# Side-chain swaps in an antibody against a DUF3489 protein

The target is a bacterial DUF3489 domain-containing protein: MASEKIEVENVNHPGKTNRVDAAKYRAARAAMLKLLPKKAPGMTQHEMMVAMRDALPESLFPGTTTSWWMKTVQLDLEAKGLVVREATKPLRWRKK

The starting antibody Fv, with heavy and light chains each numbered sequentially: VH: QVQLQESGPGLVKPSQTLSLTCSFSGFSLNTPYYLVGWIRQPSGKGLEWLAYINKPGDTDYNPSLKSRLTISKDTSKNQVSLKITSVTAADTAVYFCARWDVLYIDYWGQGTLVTVSS VL: DIQMTQSTSSLSASVGDRVTITCRASQRISYLLAWYQQKPGKAVKLLIYYASLLRSGVPSRFSGSGSGTDYTLTISSLQQEDFATYFCQQSKEDPETFGQGTKLEIK

Folding the sequences together gives this model.
């Protein structure tokens, strides 16, 4: 049976969506929402990727796929207004 | 070796504030993917999540109890504390301190019994 | 809130038996489920995370399975030290919620 798909947005490409694996998306989303702080300025992409690699099992997210899922979820949640980027150097993200 | 240990009053009178402290070792809240928090179990009943706190100090509370709960941390002492105001007999339970590795609880304390009684 | 239901509150079994404990979520939780073992006088232990992944140091007789709303913990050959209460827990959303527990009693 084909795996369930879910549509995701990308804040950098308004109005366009992609379809991705729903189970992997939801696992990465749950991890990201627990990891991201509510307080500014938040986490860099590097800090978030390190934490996500520790949180997500290698068997479900082999090799470098964690980075792809982190970015996919981040851009979707940012498009939906649940994640906010802060104009720091380097850039940082937090929960709204 | 990761260890968490609860300390609390044992006995609290109704309407008072219950204060609990978790002292932990073998890790610190300087790691962004650990959260420390509290779960309770009334006698013969299921587990109920109460609260947790992370490295930046973000707190999250069980909505059914959040008006009475306060969680705080002292990172330099490796301690997390919980206060529950206006206690009743319904707050009698074993209280566990626990560590989340983001999505799952990988270490629990042994628990401390708190009895609310006149 | 997501309610977690363990329909069986207690089970009796003998050493060597295969035991299955079930857990049902009130909505789909996409494998975001853990199993814990609670023994009297001991700290609670994590057994299974992501529905099916075995925690390091947990004996291989323990396994988890399921999808969607229905999940199981299986002990393939029950040992005397497996006498305990077993809880499921969802981590899809807060409040994190637990099943009521299933007490496993050894005959």

Every structure and change in binding described here is a computer prediction, with nothing measured in the lab.

Candidate 1. Swapping V to F at heavy position 102 gives a weaker predicted binder than the starting design, our first template. The valine, in CDR-H3, nestles among the target's A31, K34, L35 and A55, and its backbone hydrogen bonds to K34. With phenylalanine, the model finds no reliable way to place the antibody. The ring may be too bulky for this spot between helices, and the template keeps its valine.

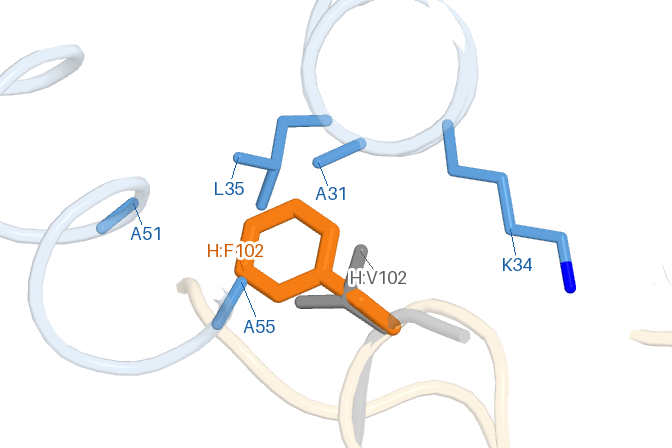
V (gray) to F (orange) at heavy position 102, overlaid on the template's pose, with target A31, K34, L35 and A55 in blue. In every panel, a dashed line is a polar contact in that particular model; the text follows the consensus of the predictions, so the two can differ.

Candidate 2. For P to Y at heavy position 56, the model expects binding to rise sharply. Proline in this CDR-H2 position touches only the target's P37. Tyrosine keeps that contact and reaches target M43, which heavy P32 now meets too. Elsewhere, light K92 ends up near the like-charged target R26. The large ring probably helps by covering more of the target's nonpolar loop surface. This candidate becomes the template.

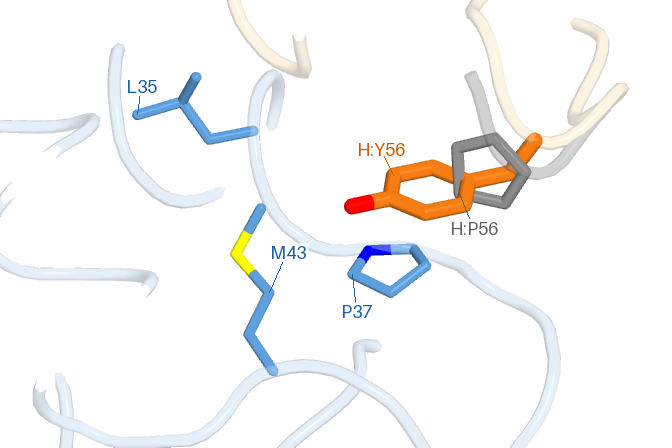
P to Y at heavy position 56, with target L35, P37 and M43.

Candidate 3. Between the template and a variant with V to L at heavy position 36, neither is predicted to be the better binder. This CDR-H1 position has no lasting contact with the target in either form. Its neighbor, heavy L35, gains a contact with target K34, to no evident benefit. The template is unchanged.

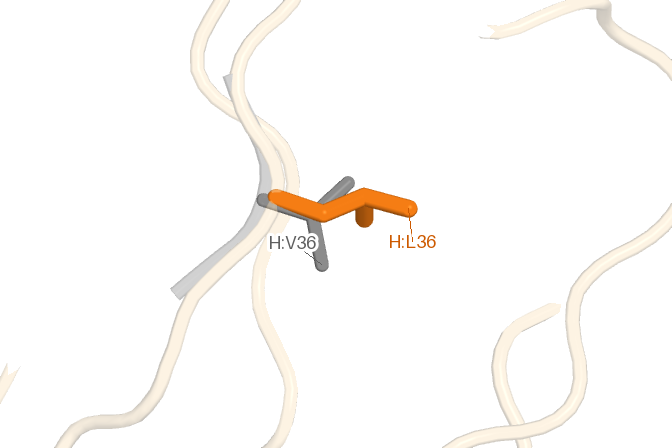
V to L at heavy position 36, with no target residue close enough to draw.

Candidate 4. With L to D at light position 32, a great deal of predicted affinity is lost. The CDR-L1 leucine rests against R26 and A27 on a target helix, whereas aspartate only grazes them and A30. Heavy L103 also loses touch with target A31. An acid might seem a natural partner for arginine, but this surface appears to call for nonpolar packing. Leucine stays.

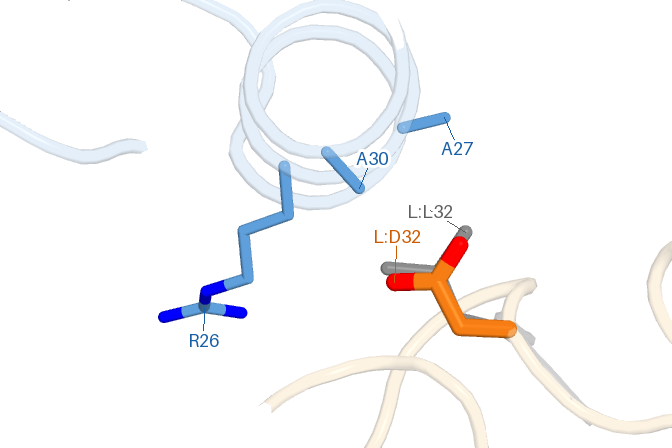
L to D at light position 32, with target R26, A27 and A30.

Candidate 5. After V to D at heavy position 102, computed binding is far worse than the template's. Valine's fit among target A31, K34, L35 and A55 gives way to a complex too uncertain to read. Aspartate is close to valine in size, so the likely problem is the cost of burying a charge among mostly nonpolar groups. The swap is dropped.

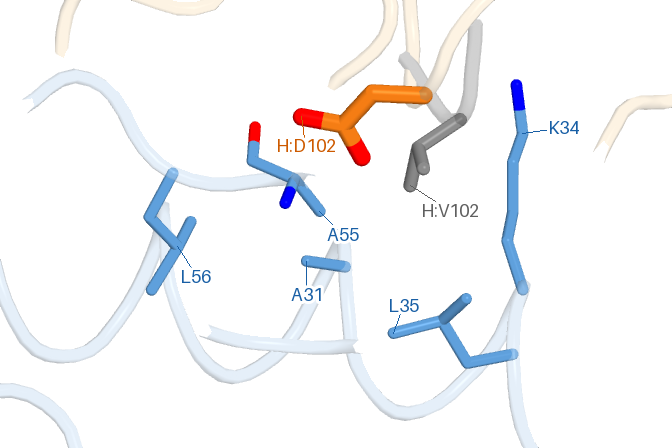
V to D at heavy position 102, overlaid on the template's pose, with target A31, K34, L35 and A55.

Candidate 6. If we swap L to D at heavy position 103, the template is expected to be the better binder by far. This CDR-H3 leucine lies across the target's A30 and A31, while the aspartate version has no dependable placement. Alanines offer a carboxylate no side-chain partner to replace the water it would shed, which plausibly explains the result. Leucine is retained.

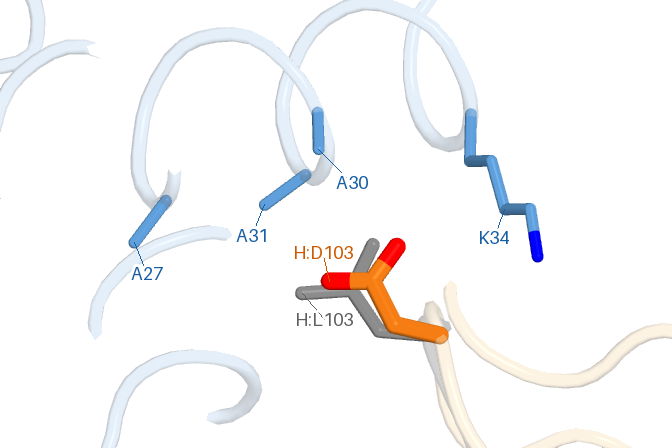
L to D at heavy position 103, overlaid on the template's pose, with target A27, A30, A31 and K34.

Candidate 7. Set against the template, the variant with Y to V at light position 50 is a much weaker predicted binder. The CDR-L2 tyrosine leans on P57 and L60 in a target loop. With valine, the modelled arrangement is too uncertain to assign contacts. Valine is nonpolar but short, and it may simply fail to span the gap. Tyrosine remains.

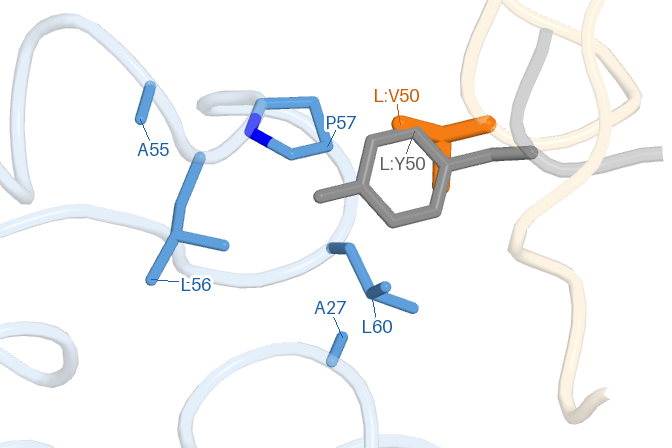
Y to V at light position 50, with target A55, P57 and L60.

Candidate 8. For Y to I at heavy position 56, the model expects binding to fall steeply. Isoleucine still meets target P37 but loses M43, as does heavy P32. A new contact between heavy Y33 and target A51 does not make up the difference. Like proline before it, isoleucine suggests that being nonpolar is insufficient here without tyrosine's reach or flat ring. The template keeps heavy Y56.

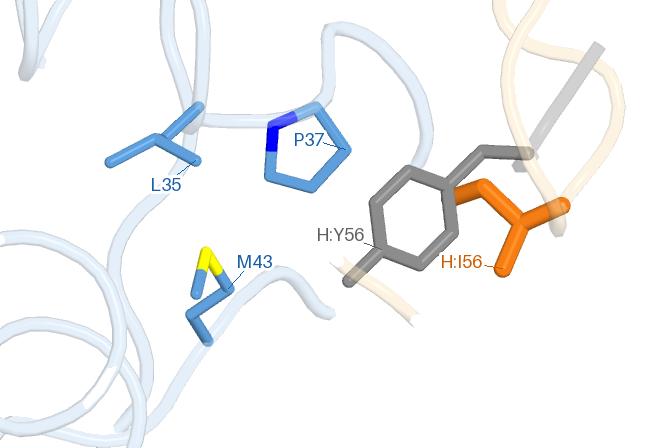
Y to I at heavy position 56, with target L35, P37 and M43.

Candidate 9. Of the template and a variant with V to Q at heavy position 102, the template is by far the better predicted binder. The model cannot settle on a complex once glutamine replaces the valine that sits against target A31, K34, L35 and A55. Glutamine is neutral, so this site seems to dislike strongly polar groups even without a charge. Valine stays.

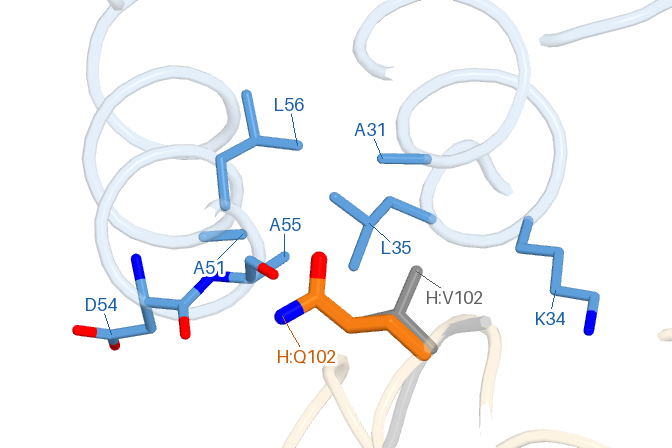
V to Q at heavy position 102, overlaid on the template's pose, with target A31, K34, L35 and A55.

Candidate 10. As a result of K to L at light position 92, predicted affinity is gained. The CDR-L3 lysine holds its positive charge near the target's R26, which is also positive. Leucine packs against that arginine instead. The benefit could come from ending the repulsion, from the new packing or from both. This candidate becomes the template, carrying heavy Y56 and light L92.

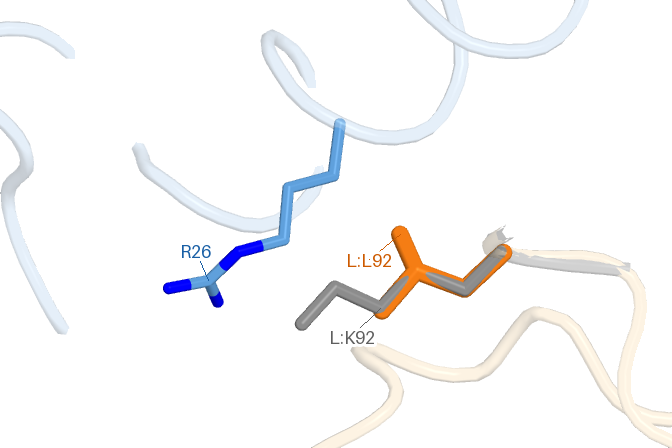
K to L at light position 92, with target R26.

Candidate 11. Modelled binding after Y to D at light position 50 is far worse than the template's. Tyrosine covers target P57 and L60, but aspartate reaches only P57. Other light-chain contacts go too: S30 loses its hydrogen bond to target R26, L32 parts from that same arginine, and L53 leaves target P57. As with valine, the side chain is probably too short, and its charge may add to the cost. The swap is set aside.

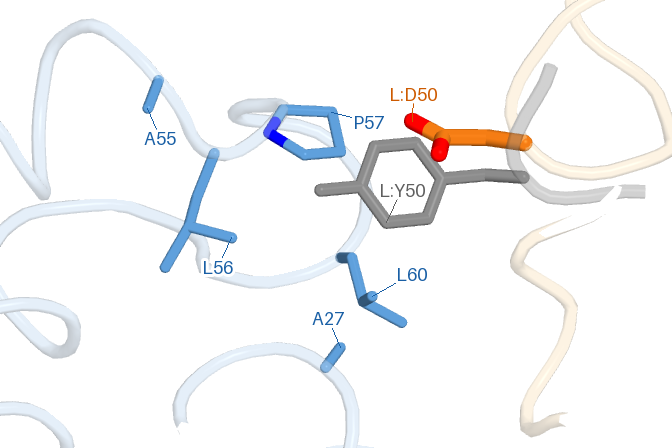
Y to D at light position 50, with target A55, P57 and L60.

Candidate 12. If L to I at light position 32 goes ahead, the variant is expected to match the template. Isoleucine keeps leucine's contact with target A27 and gives up R26, while heavy D101 comes near the like-charged target D54. Set beside the aspartate result, this suggests that nonpolar character matters more here than exact shape. With no advantage to the swap, leucine stays.

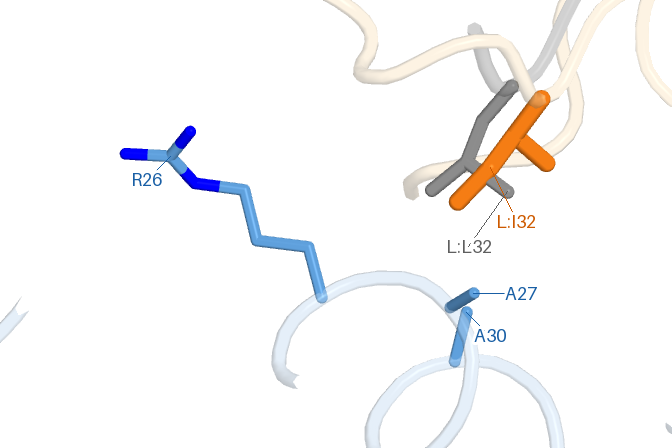
L to I at light position 32, with target R26, A27 and A30.

Candidate 13. Swapping R to K at light position 28 gives a binder predicted to be equivalent to the template. The CDR-L1 arginine forms a salt bridge with the target's E4, which lysine hardly reaches. That bridge may contribute little, as is common for charge pairs exposed to water, or a nearby positive charge may be enough. The template keeps arginine.

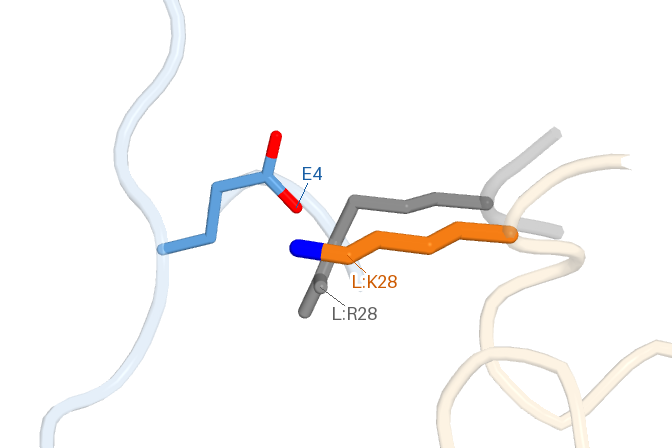
R to K at light position 28, with target E4.

Candidate 14. For V to Y at heavy position 102, the model expects binding to fall. Tyrosine preserves the backbone hydrogen bond to target K34, hydrogen bonds to the backbone of target A51, and lies against A51, D54 and A55. However, it abandons valine's packing with target A31, K34 and L35, and heavy Y33 loses target D54. Like phenylalanine, it seems too large for valine's niche, and it is not carried forward.

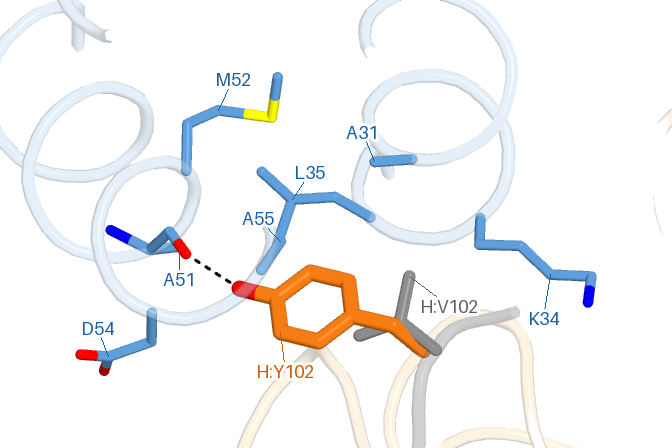
V to Y at heavy position 102, with target A31, K34, L35, A51, D54 and A55.

Candidate 15. Between the template and a variant with Y to M at light position 50, the prediction favors neither. Methionine touches target P57 and L60 just as tyrosine does, although light L32 slips off target R26. Taken with valine and aspartate, this implies that the position needs a long, largely nonpolar side chain and that a ring is optional. Tyrosine remains in the template.

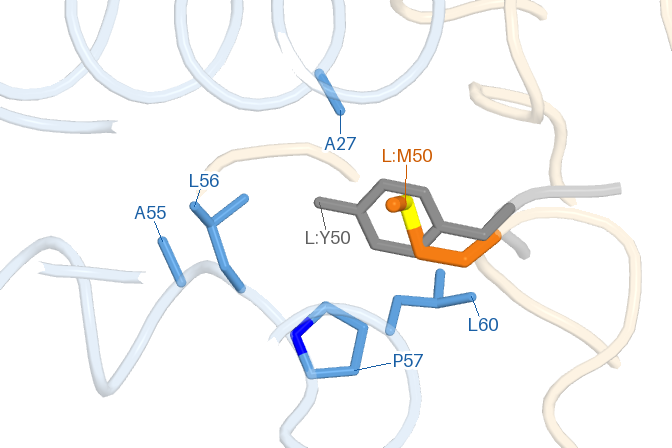
Y to M at light position 50, with target A55, P57 and L60.

Candidate 16. With S to G at light position 30, the antibody gains predicted affinity. The CDR-L1 serine touches target A23 and R26 and hydrogen bonds to R26, while glycine merely brushes A23. New contacts appear elsewhere: light Y31 meets target L60, light Y50 hydrogen bonds to the backbone of target A55, and heavy D58 forms a salt bridge with target K39. Glycine's small size or flexibility may let the antibody seat itself better. This candidate becomes the template.

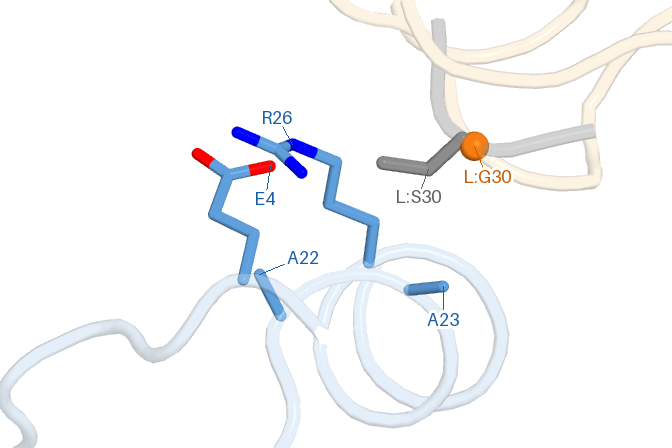
S to G at light position 30, with target E4, A22, A23 and R26.

Candidate 17. After Y to Q at heavy position 52, computed binding is on par with the template's. The CDR-H2 tyrosine rests against target K34, and glutamine hydrogen bonds to it instead. Heavy L103 gains a contact with the same lysine, while heavy V102 loses its backbone hydrogen bond to it. These changes appear to cancel out, and the template keeps tyrosine.

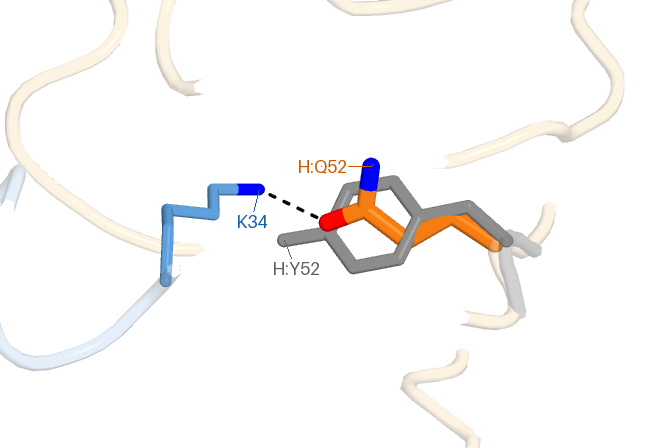
Y to Q at heavy position 52, with target K34.

The best design overall is candidate 16, which combines P to Y at heavy position 56, K to L at light position 92 and S to G at light position 30. It is predicted to bind far better than the starting design, and its interface is modelled with confidence.

Its sequence is: VH: QVQLQESGPGLVKPSQTLSLTCSFSGFSLNTPYYLVGWIRQPSGKGLEWLAYINKYGDTDYNPSLKSRLTISKDTSKNQVSLKITSVTAADTAVYFCARWDVLYIDYWGQGTLVTVSS VL: DIQMTQSTSSLSASVGDRVTITCRASQRIGYLLAWYQQKPGKAVKLLIYYASLLRSGVPSRFSGSGSGTDYTLTISSLQQEDFATYFCQQSLEDPETFGQGTKLEIK

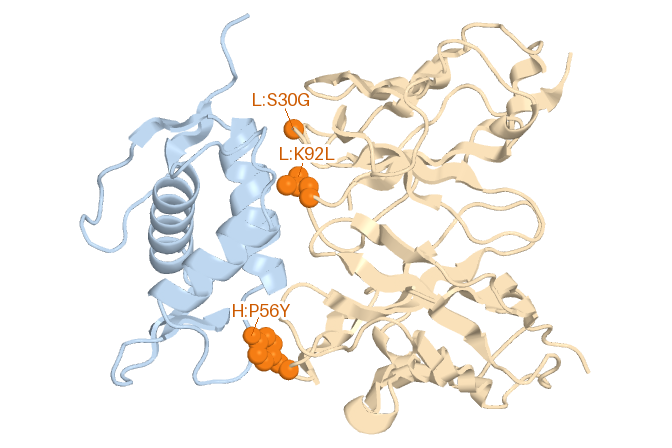
The final complex, with the target in pale blue, the antibody in pale orange and the side chains that differ from the start as orange spheres.

So what does this target want from a binder? The predictions favor well-fitted nonpolar side chains against its helices: a compact valine at heavy 102, leucine at heavy 103, and leucine or isoleucine at light 32. Against its loops they favor reach, with tyrosine at heavy 56 near target P37 and M43, and tyrosine or methionine at light 50 across target P57 and L60. Near target R26, they prefer leucine to lysine at light 92 and glycine to serine at light 30.

Charge pairs accompany this packing in the final model, with heavy D58, heavy D60 and light E96 meeting target K39, K38 and K34 respectively, though no swap tests them. There is some latitude at light 28, heavy 36 and heavy 52, where the alternatives tried leave predicted binding about the same.

The predictions argue against aspartate at light 32, light 50, heavy 102 or heavy 103, against glutamine or a bulky ring at heavy 102, and against shorter side chains at heavy 56 or light 50. They also suggest judging a hydrogen bond by what happens around it, since tyrosine at heavy 102 adds one and lowers predicted affinity, while glycine at light 30 gives one up and raises it.